Designing a nanobody against a glycosyl hydrolase family 38 domain

The target is a glycosyl hydrolases family 38 C-terminal beta sandwich domain-containing protein from Chloroflexota.

Target sequence: MSAIKRSNTGKGLIVRLYNPFSHAVEASIRPGVDLARAFVANLQEEEQEQLFWSGDEGEPLHVGLRSGEIKTILFQ

Starting nanobody, numbered sequentially along its chain: QVQLQESGGGLVQAGGSLRLSCTYSGQTSGIDGVGWFRQAPGKERETVATINLPLGITQYADAVKGRFTISRDNAKDTVYLEMNSLKPEDTAVYYCASWSIIGSRSPDFNWGQGTQVTVSS

All structures and outcomes here come from computed predictions, not from measurements of binding.

1. The starting nanobody, our initial working design, receives I57L, Q59V and W99M. In CDR2, I57 rests on target A27 and I29, while Q59 contacts target F21 and V25 and hydrogen-bonds to the E26 backbone. In CDR3, W99 meets target Y18. The variant scores far below the working design and has no reliable pose. Three contacts change together, so no single mutation can be blamed.

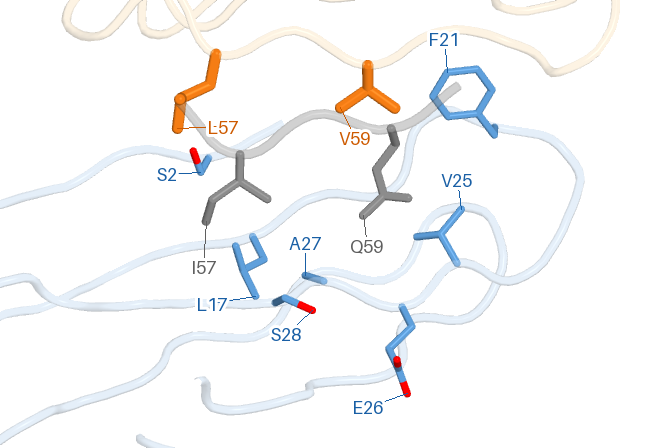
Q59V and I57L near target F21, V25, E26 and A27, with old side chains gray, new ones orange and target residues blue. The close-ups each come from a single predicted structure, whose polar contacts are dashed; a bond that most other predictions lack is treated as absent in the text.

2. This step combines G33A, N52F and S104T. G33 in CDR1 has no stable contact, N52 in CDR2 grazes target V15, R16 and L17, and S104 in CDR3 grazes target L43 and I70. The result scores above the working design and replaces it, carrying all three mutations forward. F52 packs against target A3, V15 and L17, while A33 and T104 stay peripheral and P107 loses target I70. A phenyl ring plausibly suits this nonpolar patch better than an amide, though its effect is not isolated.

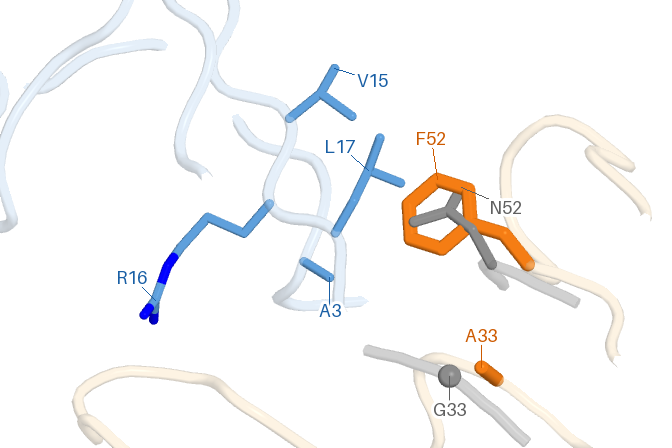
N52F and G33A, with target A3, V15, R16 and L17.

3. Next come D32K, P54I and F109Y. D32 (CDR1) touches target A3 and hydrogen-bonds to its backbone, P54 (CDR2) sits against target I4, and F109 (CDR3) against target Y18. Together they score far below the working design. With no dependable pose, the charge reversal, lost proline rigidity and added hydroxyl all remain suspects.

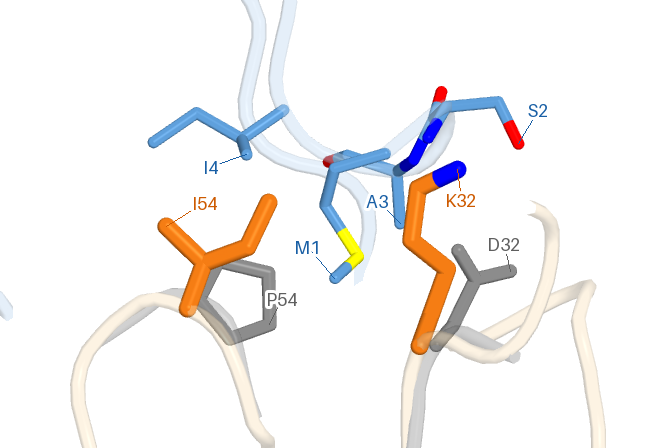
P54I and D32K overlaid on the working design's pose, near target M1, S2, A3 and I4.

4. P54Y changes the residue against target I4, and S106V changes a CDR3 residue that brushes target I70. This pair scores below the working design. Y54 still meets target I4 and V106 packs against target Y18 and I70, but F52 loses target V15. Replacing the proline may disturb CDR2, offsetting the added contacts.

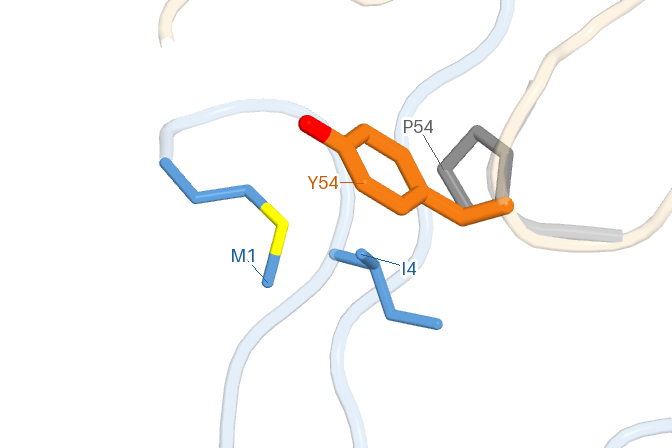
P54Y beside target M1 and I4.

5. D32H alters the contact with target A3, and T50I alters a CDR2 residue lying against target P20 and F21. The score falls below that of the working design. H32 hydrogen-bonds to the target M1 backbone and touches S2 and A3, while I50 keeps the threonine's partners. These contacts do not explain the drop.

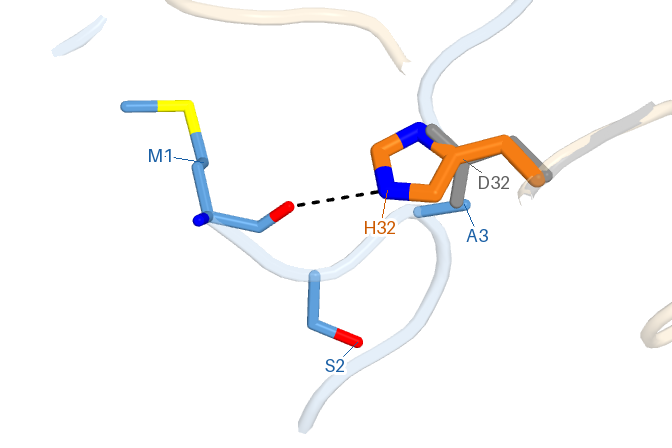
D32H with target M1, S2 and A3.

6. The mutations are F52W, I102D and F109I. F52 covers target A3, V15 and L17, I102 in CDR3 skims target R16, and F109 meets target Y18. The variant lands far below the working design, without a trustworthy pose. Tryptophan may crowd its site, or isoleucine may replace the ring at 109 poorly. Any attraction between D102 and target R16 fails to compensate.

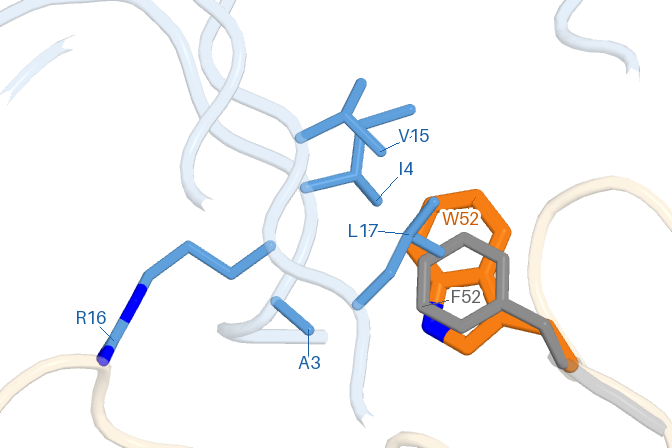
F52W overlaid on the working design's pose, near target A3, V15, R16 and L17.

7. D32M replaces the hydrogen-bonding partner of target A3, and P107W replaces a CDR3 proline resting on target Y18. Their score is far below the working design's, and the pose is uncertain. Proline restricts the backbone, so its loss could reshape CDR3, although D32M may also contribute.

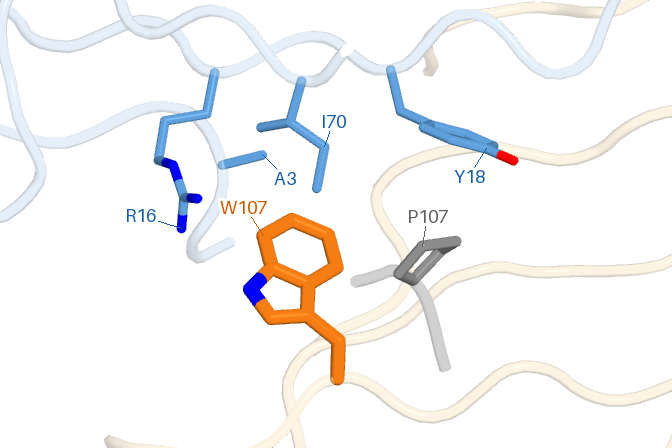
P107W overlaid on the working design's pose, near target R16, Y18 and I70.

8. L55Y changes a CDR2 leucine that contacts target I4 and V15, and P107V changes the proline on target Y18. The combination scores far below the working design. No convincing pose emerges. Tyrosine may be too bulky between these strand residues, and valine lacks proline's backbone constraint.

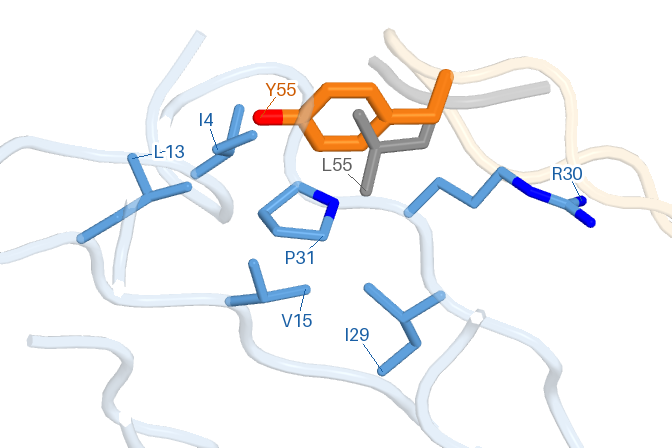
L55Y overlaid on the working design's pose, near target I4, V15, I29 and P31.

9. This step makes D32Y, L55A and I102V, at positions touching target A3, target I4 and V15, and, faintly, target R16. It scores far below the working design and yields no reliable pose. Alanine removes most of the leucine's nonpolar surface, one possible cause.

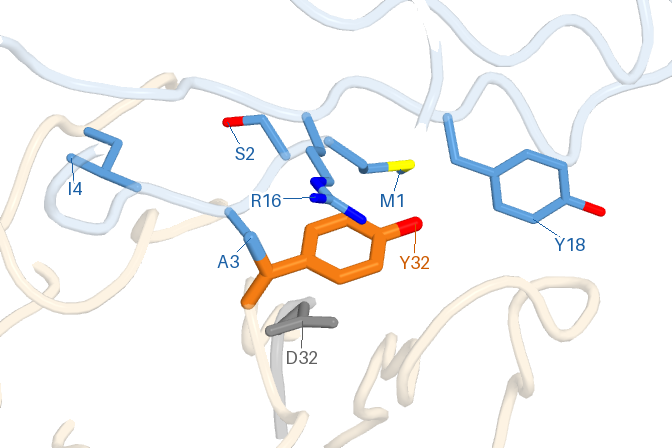
D32Y with target S2, A3, I4 and R16.

10. Consider G30Q, Q59M and G103W. G30 in CDR1 has no lasting contact, Q59 meets target F21, V25 and the E26 backbone, and G103 in CDR3 grazes target R16. The variant scores about level with the working design, which stays. Q30 remains free, M59 keeps target F21 and V25, and W103 reaches target M1, R16 and L43. The backbone hydrogen bonds made by Q59 and D32 disappear, so they are either dispensable or offset by the new packing.

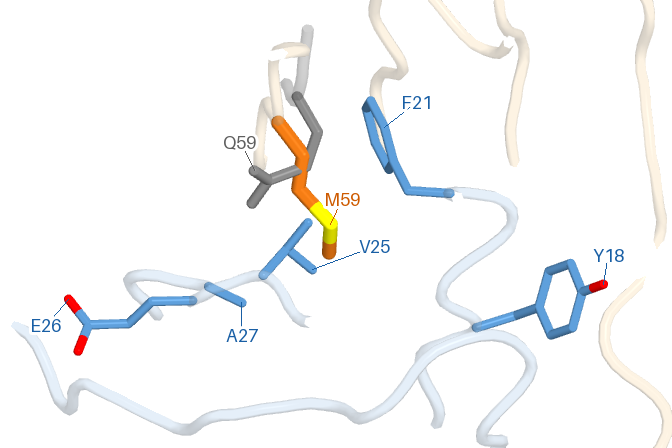
Q59M with target F21, V25 and E26.

11. I102F enlarges the residue skimming target R16, while F109G removes the ring against target Y18. The pair scores far below the working design, with no well-defined pose. Lost aromatic packing is a plausible cause, but I102F cannot be cleared.

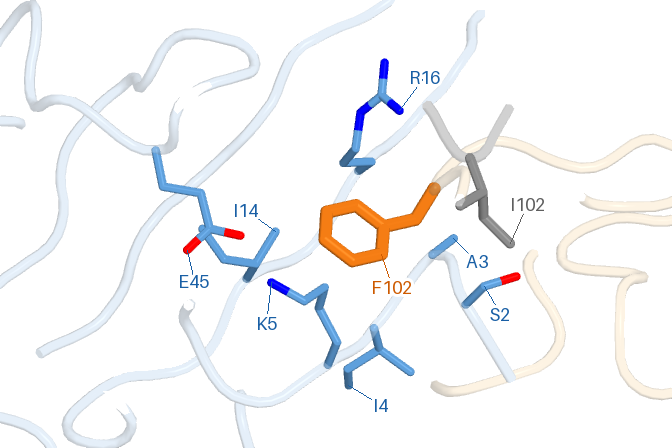
I102F overlaid on the working design's pose, near target I4, K5, I14 and R16.

12. I57T changes the residue against target I29, and G103S the glycine near target R16. The score drops far below the working design's, and the pose is unreliable. Since position 103 accepted tryptophan in step 10, the likelier problem is a polar hydroxyl at the nonpolar contact of position 57.

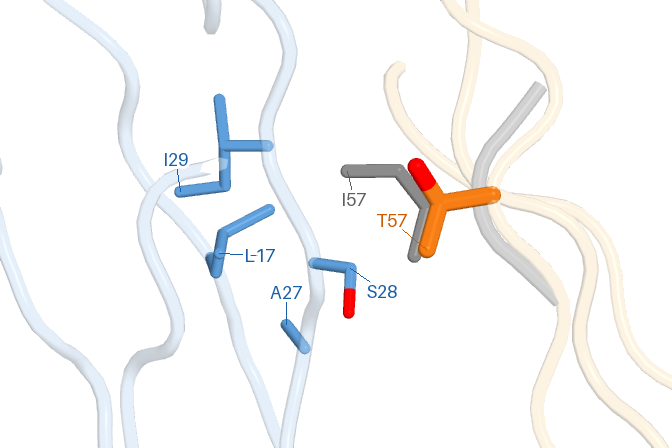
I57T overlaid on the working design's pose, near target L17, A27 and I29.

13. Three CDR1 mutations come together: S29T, G30Y and D32Y. S29 brushes target M1, G30 has no steady partner, and D32 contacts target A3. This variant scores below the working design. T29 and Y30 make no stable contacts, Y32 packs against target S2, A3 and I4 without the hydrogen bond, and L55 loses target V15. The tyrosine may shift the neighboring packing. Because a pose survives here, D32Y alone probably does not explain step 9.

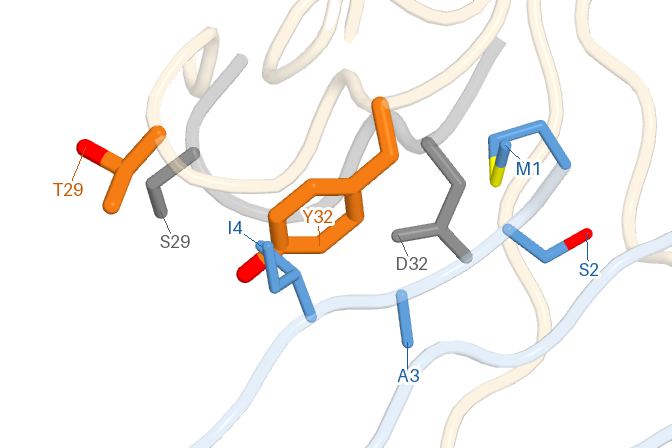
D32Y and S29T with target M1, S2, A3 and I4.

14. F52R, L55I and P107I change the residues against target A3, V15 and L17, target I4 and V15, and target Y18, respectively. They score far below the working design, leaving no credible pose. A charge on the nonpolar patch is probably costly, though the other mutations may add to the loss.

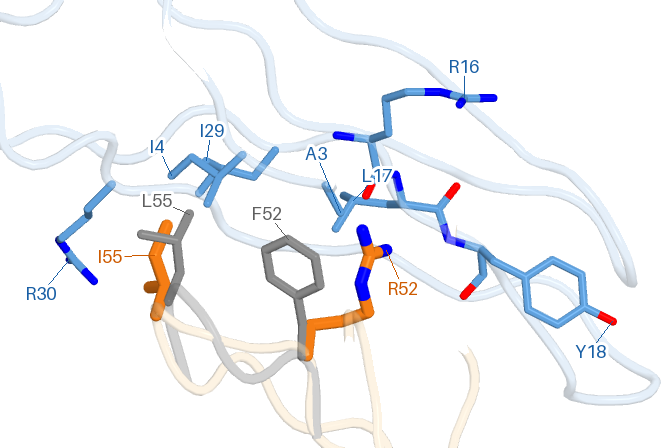
F52R and L55I overlaid on the working design's pose, near target A3, I4, R16 and L17.

15. L55V shortens the leucine on target I4 and V15, alongside I102T and R105Y at CDR3 positions grazing target R16 and I70, respectively. The result is a score far below the working design's. V55 keeps only target I4, T102 has no stable contact, and Y105 meets target L43. Leucine's particular shape may be needed to span both target residues.

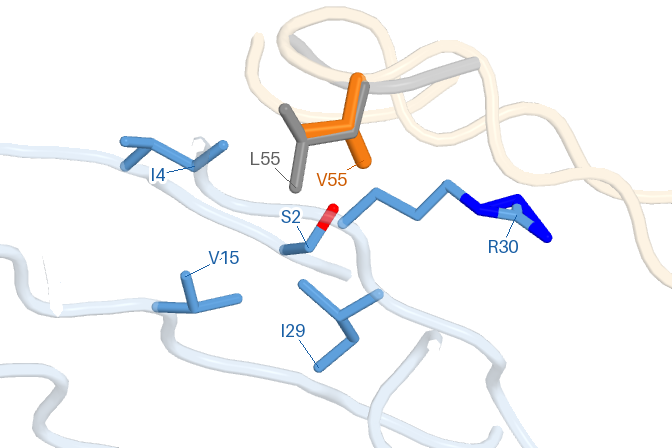
L55V with target I4, V15 and I29.

16. G30S changes a glycine with no steady contact, and S106P a serine brushing target I70. The variant scores above the working design and takes its place. Neither new residue makes a stable contact, and framework F37 loses target P20. Contacts do not explain the gain, though proline might stiffen CDR3 in a useful shape.

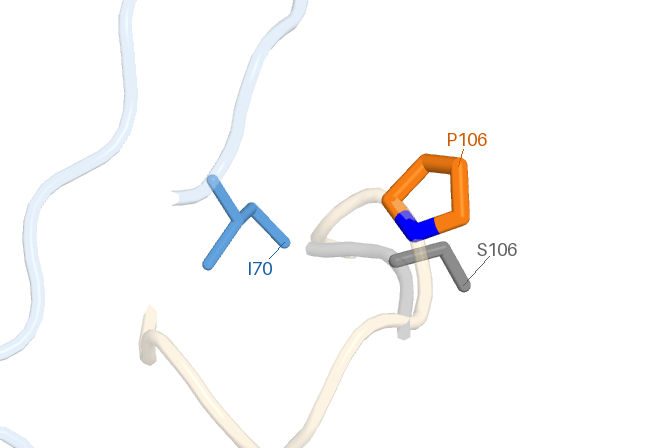
S106P beside target I70.

The best design overall is that of step 16, carrying G30S, G33A, N52F, S104T and S106P. It scores above the start, and its predicted interface is moderately confident.

Final sequence: QVQLQESGGGLVQAGGSLRLSCTYSGQTSSIDAVGWFRQAPGKERETVATIFLPLGITQYADAVKGRFTISRDNAKDTVYLEMNSLKPEDTAVYYCASWSIIGTRPPDFNWGQGTQVTVSS

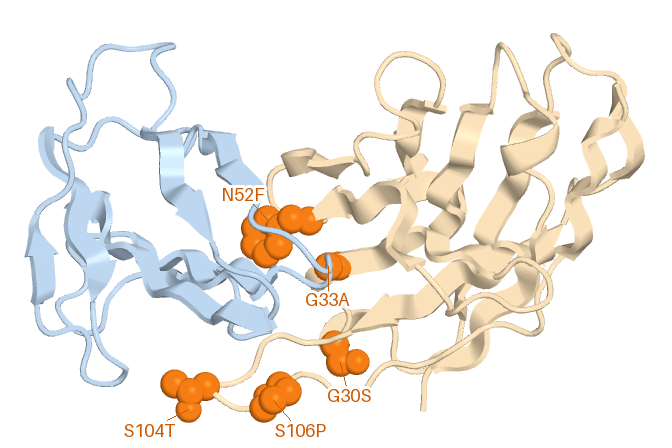
The final complex, with the target pale blue, the nanobody pale orange and side chains that differ from the start as orange spheres.

For this target, the predictions favor nonpolar packing across its strands. In CDR2, that means phenylalanine at 52 against target A3, V15 and L17, proline at 54 against target I4, leucine at 55 against target I4 and V15, and isoleucine at 57 against target A27 and I29. Target Y18 is covered by the nanobody's W99, I101, P107 and F109, so rings and nonpolar side chains are favored there. I101 also hydrogen-bonds through its backbone to target S2.

The target's P20 and F21 loop meets the nanobody's T47 and T50, with T47 hydrogen-bonding to the P20 backbone. Nanobody Q59 covers target F21 and V25, a role methionine can also fill. Aspartate remains preferred at 32, beside target A3, although its hydrogen bond is absent from the final model.

The predictions argue against charge or extra bulk at 52, polarity at 57, and replacing P54, L55, I102, P107 or F109. These mutations were always tested in combination, so each individual preference remains an inference.